The target was a family 2 glycosyltransferase from Mesorhizobium: MTEASVVICADTLDRWDDLNAAIASVRRQTCPAREIILVVDNDEALLERARREIEGVFVTPNTNVRGLCGGRTTGAGLASAPVVAFLDDDAIADERWLDELLMPYAHPRVLGVGGRLEPLRRKPRPWWFLC

The starting binder was a nanobody, numbered here sequentially along its chain: QVQLVETGGGLVQPGGSLKLSCAASGSTSDIREMGWYRQAPGKQRELVATMHYNGSTYSEDSVKGRFTISRDNAKNTVYLQMNSLKPEDTAVYYCNAQAGGYYYKNYWGQGTQVTVSS

Predicted structure:
Amino acid sequence: MTEASVVICADTLDRWDDLNAAIASVRRQTCPAREIILVVDNDEALLERARREIEGVFVTPNTNVRGLCGGRTTGAGLASAPVVAFLDDDAIADERWLDELLMPYAHPRVLGVGGRLEPLRRKPRPWWFLC
Amino acid sequence: QVQLVETGGGLVQPGGSLKLSCAASGSTSDIREMGWYRQAPGKQRELVATMHYNGSTYSEDSVKGRFTISRDNAKNTVYLQMNSLKPEDTAVYYCNAQAGGYYYKNYWGQGTQVTVSS
């Protein structure tokens, strides 16, 4: 079974409820994520709260350039699955999101170095928007 | 299960240096991040510096240029080199590790006191 690491980038407590809903939508997937990585960009209060309150998620600070591109680069570099899927902190993934993203990769093959594959989905935001 | 042991705390004059060590034992192969937090009396615990398993690092702005996180993978140990210490750096310093495969947990040491007295 092909697996995906889901990367969510967040930079504000103002979307705390949206962030938790995004995480919950990943947990409801018919095709389970290998892991959820939450990359927090330049918000110490968000980082501390997320590490304290969000269980089971790899919560980590952005170690690259500030902004969405750096945050996604950080998350992709930490992913343990062959596929990296990105979800915005204010998006709700359809329950079949990962199943549909992974359909073109159902046959095992060496996926490219970096684990980033072009998703065929337009919802949530596509991964090629990474940078 | 991961156990963390901090050493290297102590009393130092302003401008001085200390090096903290945190040795990890137990199920260390699943550790994805190790780092240092600190808590001053009456304050919330705050992140100081952290290192991902791929070697990338983060340091809080107030300590950048003064504190450096490093590691020795053979010993499962991370270090915090603290230079140009200020009275404001006085706190209990805690080692933290995030570990897991598909369900991540945080592990904490018992803490080591750093006191910078003027």
């Amino acid at each position: 079974m092909t697996e995906a690491s889901v990367v969510i980038c967040a930079d504000t407590l103002d979307r705390w409820d949206d962030l938790n809903a995004a995480i919950a939508s990943v947990r409801r997937q018919t095709c389970p994520a290998r892991e959820i990585i939450l990359v927090v960009d330049n918000d110490e209060a968000l980082l501390e709260r997320a590490r304290r309150e969000i269980e089971g998620v790899f919560v980590t600070p952005n170690t690259n350039v500030r902004g969405l591109c750096g945050g996604r680069t950080t998350g992709a570099g930490l992913a343990s699955a062959p596929v990296v899927a990105f979800l915005d902190d204010d998006a709700i993934a359809d329950e079949r999101w990962l199943d549909e993203l992974l359909m073109p990769y159902a046959h095992p093959r060496v996926l490219g170095v970096g684990g980033r594959l072009e998703p065929l989905r337009r919802k949530p935001r596509p991964w090629w928007f990474l940078c | 299960q991961v156990q963390l042991v901090e050493t290297g705390g102590g009393l130092v004059q302003p401008g001085g240096s200390l090096k903290l060590s945190c040795a990890a034992s137990g199920s260390t192969s699943d550790i994805r991040e190790m780092g240092w937090y600190r808590q001053a009396p009456g304050k919330q615990r705050e992140l100081v510096a952290t290192m991902h398993y791929n070697g990338s690092t983060y340091s809080e702005d107030s300590v950048k240029g003064r504190f450096t996180i490093s590691r020795d993978n053979a010993k499962n140990t991370v270090y915090l080199q603290m230079n140009s210490l200020k009275p404001e750096d006085t706190a209990v310093y805690y080692c933290n590790a995030q570990a897991g495969g598909y369900y991540y947990k945080n592990y904490w040491g018992q803490g080591t006191q750093v006191t910078v007295s003027s």

The site centred on the target's strand from Phe58 to Pro61, flanked by Arg34, Glu35, a loop bearing Glu55 and Gly56, and helices bearing Arg51 and Leu78. All structures and changes in binding came from computation, not experiment. Each variant was compared with the template, the best design up to then. Mutated residues are always the binder's, and their partners the target's.

## Variant 1: CDR3

G101E, Y103F and Y104D were combined. Gly101 had grazed Arg34 and Glu35, Tyr103 had hydrogen-bonded to Glu55, and Tyr104 had bonded to Glu35 while lying against Val57 and Phe58.

The set was predicted to be very harmful, and no reliable binding pose emerged. Two new carboxylates near Glu35 may have been repelled.

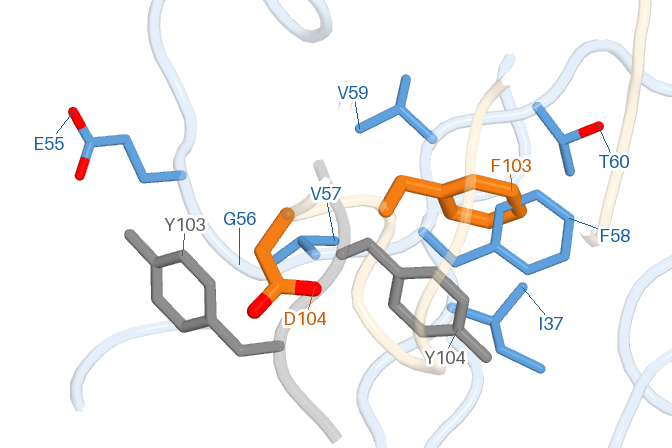
Y103F and Y104D, overlaid on the template's pose near Glu55 and Phe58, with old side chains gray, new ones orange and target residues blue. These views use one predicted model apiece and draw its polar contacts as dashes; only those that persist from model to model count as bonds in the text.

## Variant 2: Position 56

S56T altered a CDR2 serine that hydrogen-bonded to Thr63.

One added methyl group was predicted to be very harmful, leaving the pose uncertain. A branched side chain might fit poorly here, but no contacts could confirm that.

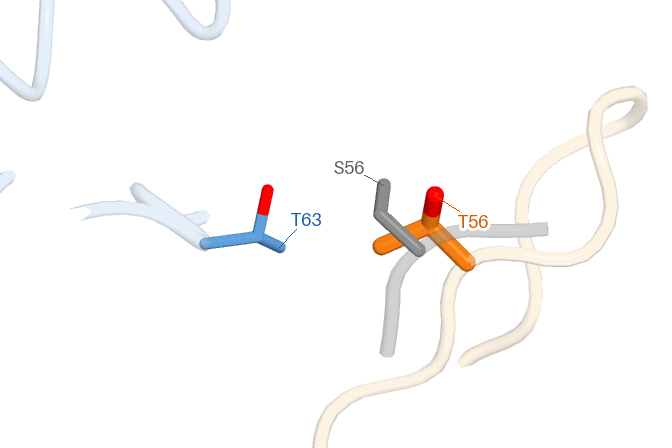
S56T beside target Thr63.

## Variant 3: All three CDRs

E33S, H52L and G101Y came next. Glu33 had formed a salt bridge with Arg51 and a hydrogen bond with Thr60. His52 had bonded to Thr60 and touched Thr63 and Leu78, while Gly101 offered little.

Predicted to be very helpful, this variant became the template. Ser33 retained contact with Phe58, Leu52 rested on Leu78, and Tyr101 lay against Arg34 and hydrogen-bonded to it. Hydrophobic pairing and the new Arg34 contact may have outweighed the lost polar bonds, though no mutation could be credited alone.

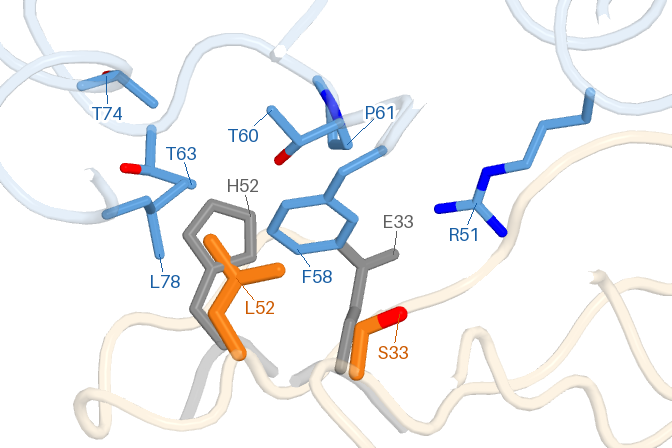
H52L and E33S near target Arg51, Phe58, Thr60 and Leu78.

## Variant 4: Positions 33, 56 and 101

S33E, S56G and Y101E replaced residues touching Phe58, Thr63 and Arg34, respectively.

The combination was predicted to be harmful. Glu33 regained its salt bridge, but Gly56 and Glu101 of the binder scarcely reached their partners. The restored charge pair apparently could not repay the lost packing.

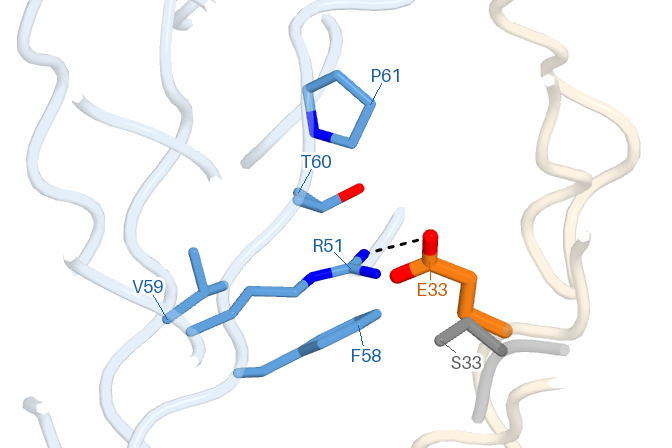
S33E near target Arg51 and Phe58.

## Variant 5: Position 101

Y101F removed only the hydroxyl from the tyrosine bound to Arg34.

This was predicted to be harmful. Phe101 merely brushed Arg34 and Glu35, suggesting that the hydroxyl helped seat the ring.

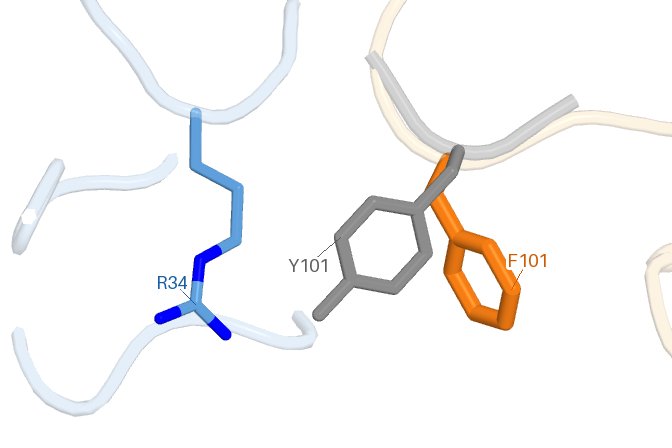
Y101F beside target Arg34.

## Variant 6: Positions 32, 54 and 98

R32Y, N54H and Q98K changed three polar residues. Arg32 had paired with Glu35, and Asn54 and Gln98 had bonded to the backbones of Gly77 and Val59.

Together they were predicted to be very harmful, with no dependable pose. Losing the salt bridge, or placing lysine near Arg51, might have contributed.

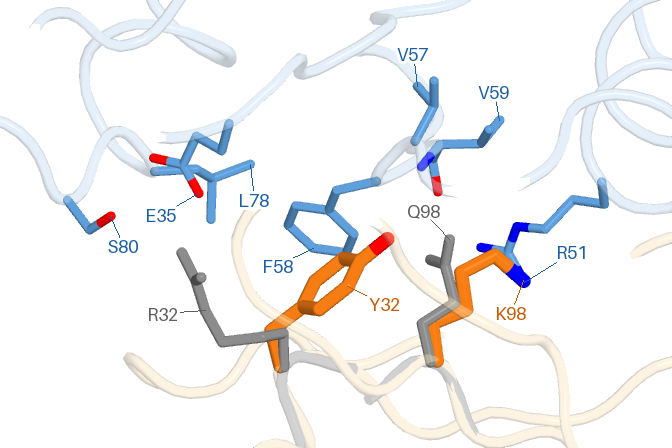
R32Y and Q98K, overlaid on the template's pose near target Glu35, Arg51 and Phe58.

## Variant 7: CDR1 and CDR3

R32G, Y102P and Y104N removed Arg32 and Tyr104, both bonded to Glu35, and Tyr102, which leaned on Arg34.

The predicted effect was very harmful. Gly32 hardly met Phe58, and Pro102 made no lasting contact. Asn104 bonded to the target backbone, but neither bond to Glu35 survived, a plausible cause.

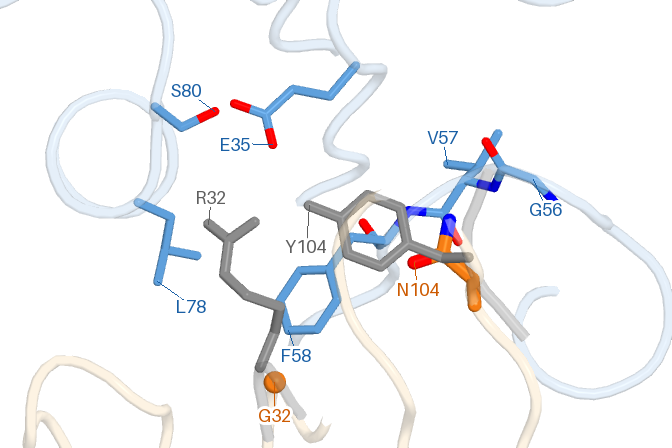
Y104N and R32G near target Glu35, Gly56 and Phe58.

## Variant 8: Position 96

N96H replaced a CDR3 asparagine hydrogen-bonded to Arg51.

It was predicted to be helpful and entered the template. His96 packed against Arg51 instead, and the binder's Tyr37 gained contact with Glu48, although some contacts elsewhere disappeared. A flat ring may suit arginine's broad side chain better than a small amide does.

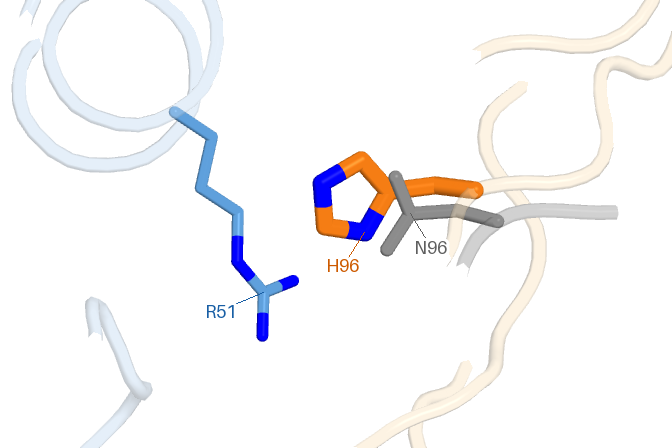
N96H beside target Arg51.

## Variant 9: Positions 32, 53 and 106

R32K, Y53S and N106Q were made together. Arg32 had engaged Glu35, Phe58 and the Leu78 backbone, Tyr53 had bonded to and covered Leu78, and Asn106 had bonded to the Arg51 backbone.

This set, predicted to be helpful, was carried forward. Lys32 preserved arginine's contacts, added packing with Leu78 and bonded to Ser80. Ser53 largely withdrew, while Gln106 behaved like its predecessor. The smaller serine perhaps made room for lysine, but their effects were not separated.

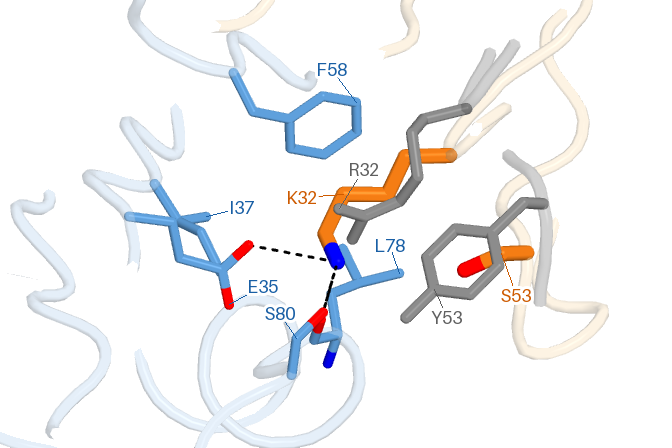
R32K and Y53S near target Glu35, Leu78 and Ser80.

## Variant 10: Positions 32, 53 and 103

K32D, S53G and Y103H altered the lysine paired with Glu35, the serine skimming Leu78 and the tyrosine bonded to Glu55.

They were predicted to be very harmful. Asp32 kept only Phe58, Gly53 lost touch, and His103 just reached Gly56. Charge reversal beside Glu35 probably compounded the loss at Glu55.

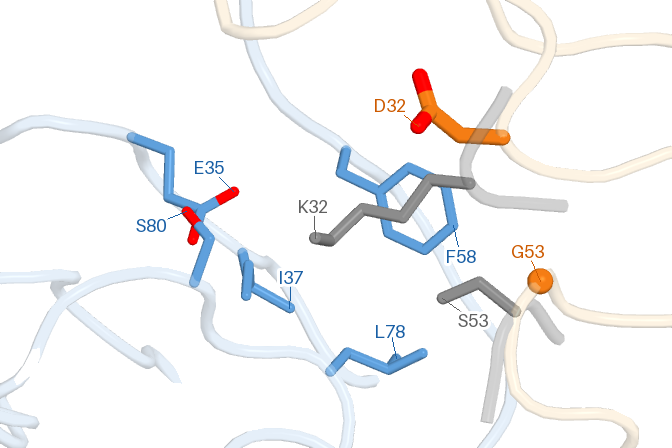
K32D and S53G near target Glu35, Phe58 and Leu78.

## Variant 11: Positions 33, 58 and 101

S33T, Y58I and Y101W changed residues resting on Phe58, Pro61 and Arg34. Tyr101 by then bonded to Arg34 through its backbone.

The result was predicted to be very harmful. Thr33 and Ile58 kept their partners, but Trp101 had no stable contact and Lys32 lost its salt bridge. The added bulk may have shifted the loops.

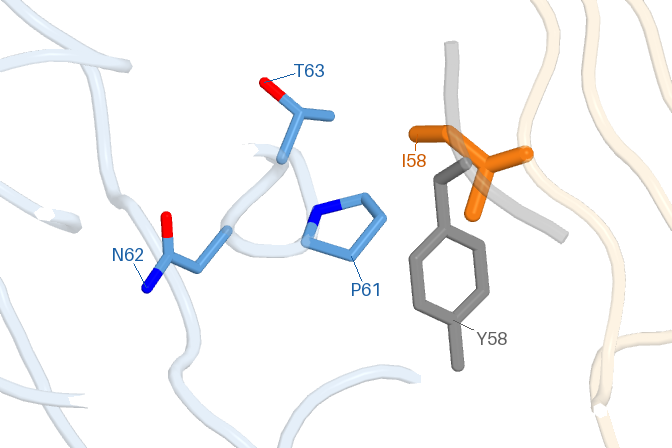
Y58I near target Pro61 and Thr63.

## Variant 12: Positions 32, 50 and 98

K32W, T50D and Q98F replaced the lysine bridging to Glu35, a threonine against Pro61 and the glutamine bonded to the Val59 backbone.

Predicted to be very harmful, the variant had no credible pose. Large rings could have crowded Phe58 while removing polar anchors.

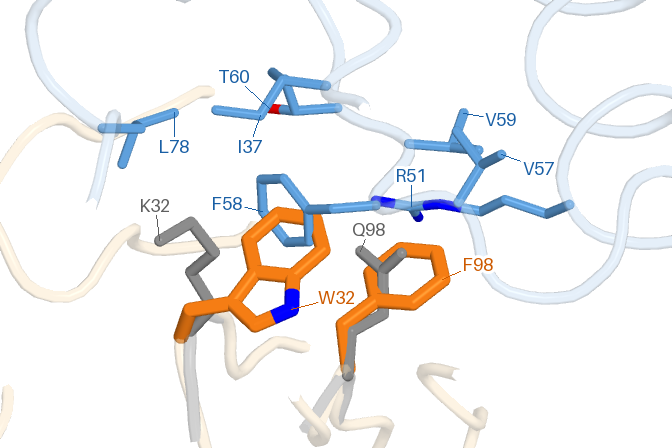
K32W and Q98F, overlaid on the template's pose near target Phe58, Val59 and Leu78.

## Variant 13: CDR2 and CDR3

L52D, T57S and Y103F followed. Leu52 had lain against Thr63 and Leu78, Thr57 had grazed Thr63, and Tyr103 had bonded to Glu55.

These were predicted to be very harmful. Ser57 changed little, but Asp52 set a charge against hydrophobic Leu78, and Phe103 kept its packing without the hydrogen bond. Either could have been costly.

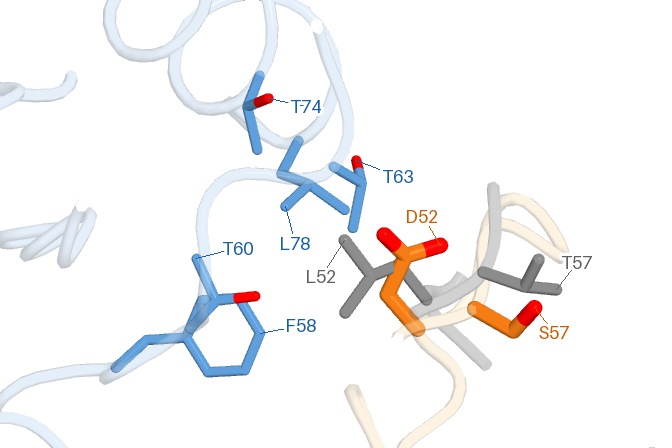
L52D and T57S near target Thr63 and Leu78.

## Variant 14: Position 104

Y104Q replaced the tyrosine that bonded to Glu35 and, backbone to backbone, to Gly56.

Alone, it was predicted to be very harmful. Gln104 still touched Val57 and Phe58 but lost both bonds, and Lys32 released Ser80. Tyrosine's rigid ring and hydroxyl probably organized this region, consistent with the aspartate and asparagine variants.

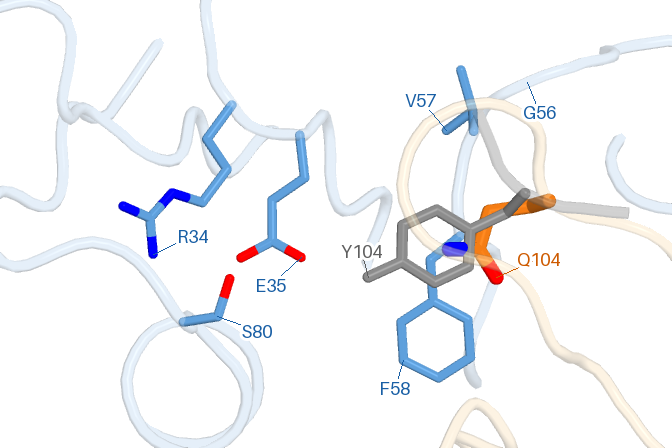
Y104Q near target Glu35, Gly56 and Phe58.

## Variant 15: Position 52

L52Y enlarged the leucine lying against Thr63 and Leu78.

The mutation was predicted to be harmful. Tyr52 added contact with Phe58 and a bond to Thr60, yet the binder's Thr50, Asn54 and Ser56 each lost an interaction. The ring seemingly gained contacts at its neighbours' expense.

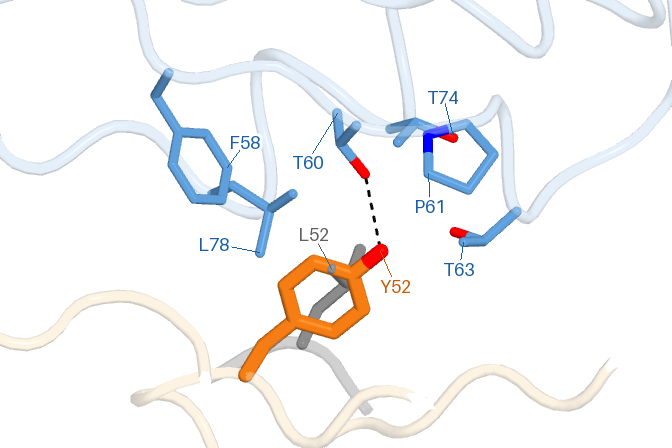
L52Y near target Phe58, Thr60, Thr63 and Leu78.

## Variant 16: Position 103

Y103H shortened the aromatic residue spanning Glu55 and Gly56.

It was predicted to be harmful. His103 touched only Gly56, presumably lacking the reach to bond to Glu55.

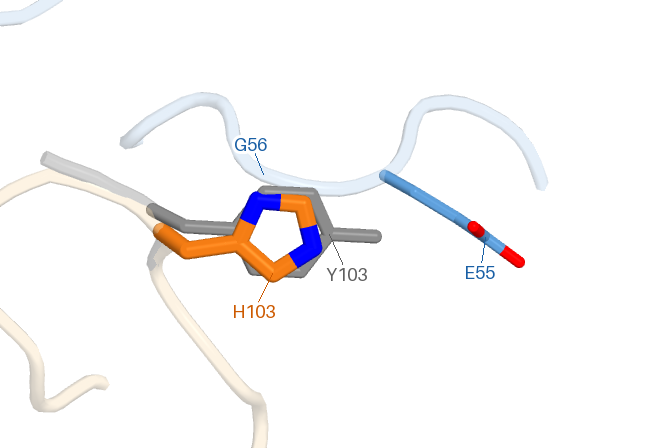
Y103H near target Glu55 and Gly56.

## The overall design

Variant 9 was the best design, carrying R32K, E33S, H52L, Y53S, N96H, G101Y and N106Q: QVQLVETGGGLVQPGGSLKLSCAASGSTSDIKSMGWYRQAPGKQRELVATMLSNGSTYSEDSVKGRFTISRDNAKNTVYLQMNSLKPEDTAVYYCHAQAGYYYYKQYWGQGTQVTVSS

Its interface was modelled with confidence, and it was predicted to bind far better than the starting nanobody.

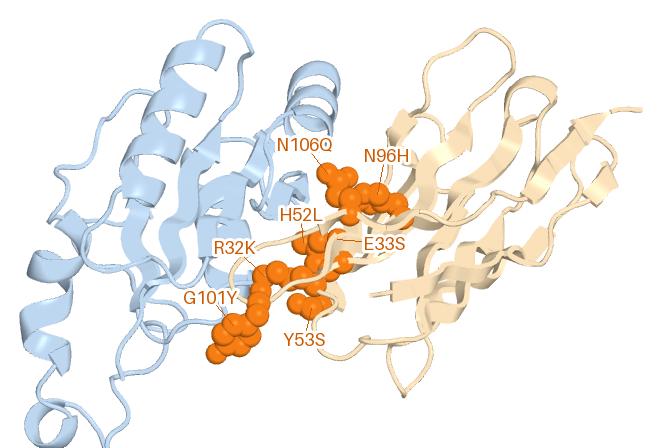
The final complex, with the target pale blue, the binder pale orange and side chains differing from the start as orange spheres.

## What the target favored

The predictions favored tyrosines in CDR3: at 104 to meet Glu35 and cover Val57 and Phe58, at 103 to reach Glu55, and at 101 against Arg34. They also favored histidine over asparagine at 96 beside Arg51, a medium hydrophobic side chain at 52 against Leu78, and serine at 56 by Thr63. Combined mutations pointed less directly to a long, positive residue at 32 for Glu35, small residues at 33 and 53, and glutamine at 98 for the Val59 backbone.

The predictions argued against acidic residues near Glu35 or Leu78, extra bulk at 52 or 56, and replacing those three tyrosines. An added salt bridge or hydrogen bond did not ensure a predicted gain when neighbouring contacts were lost.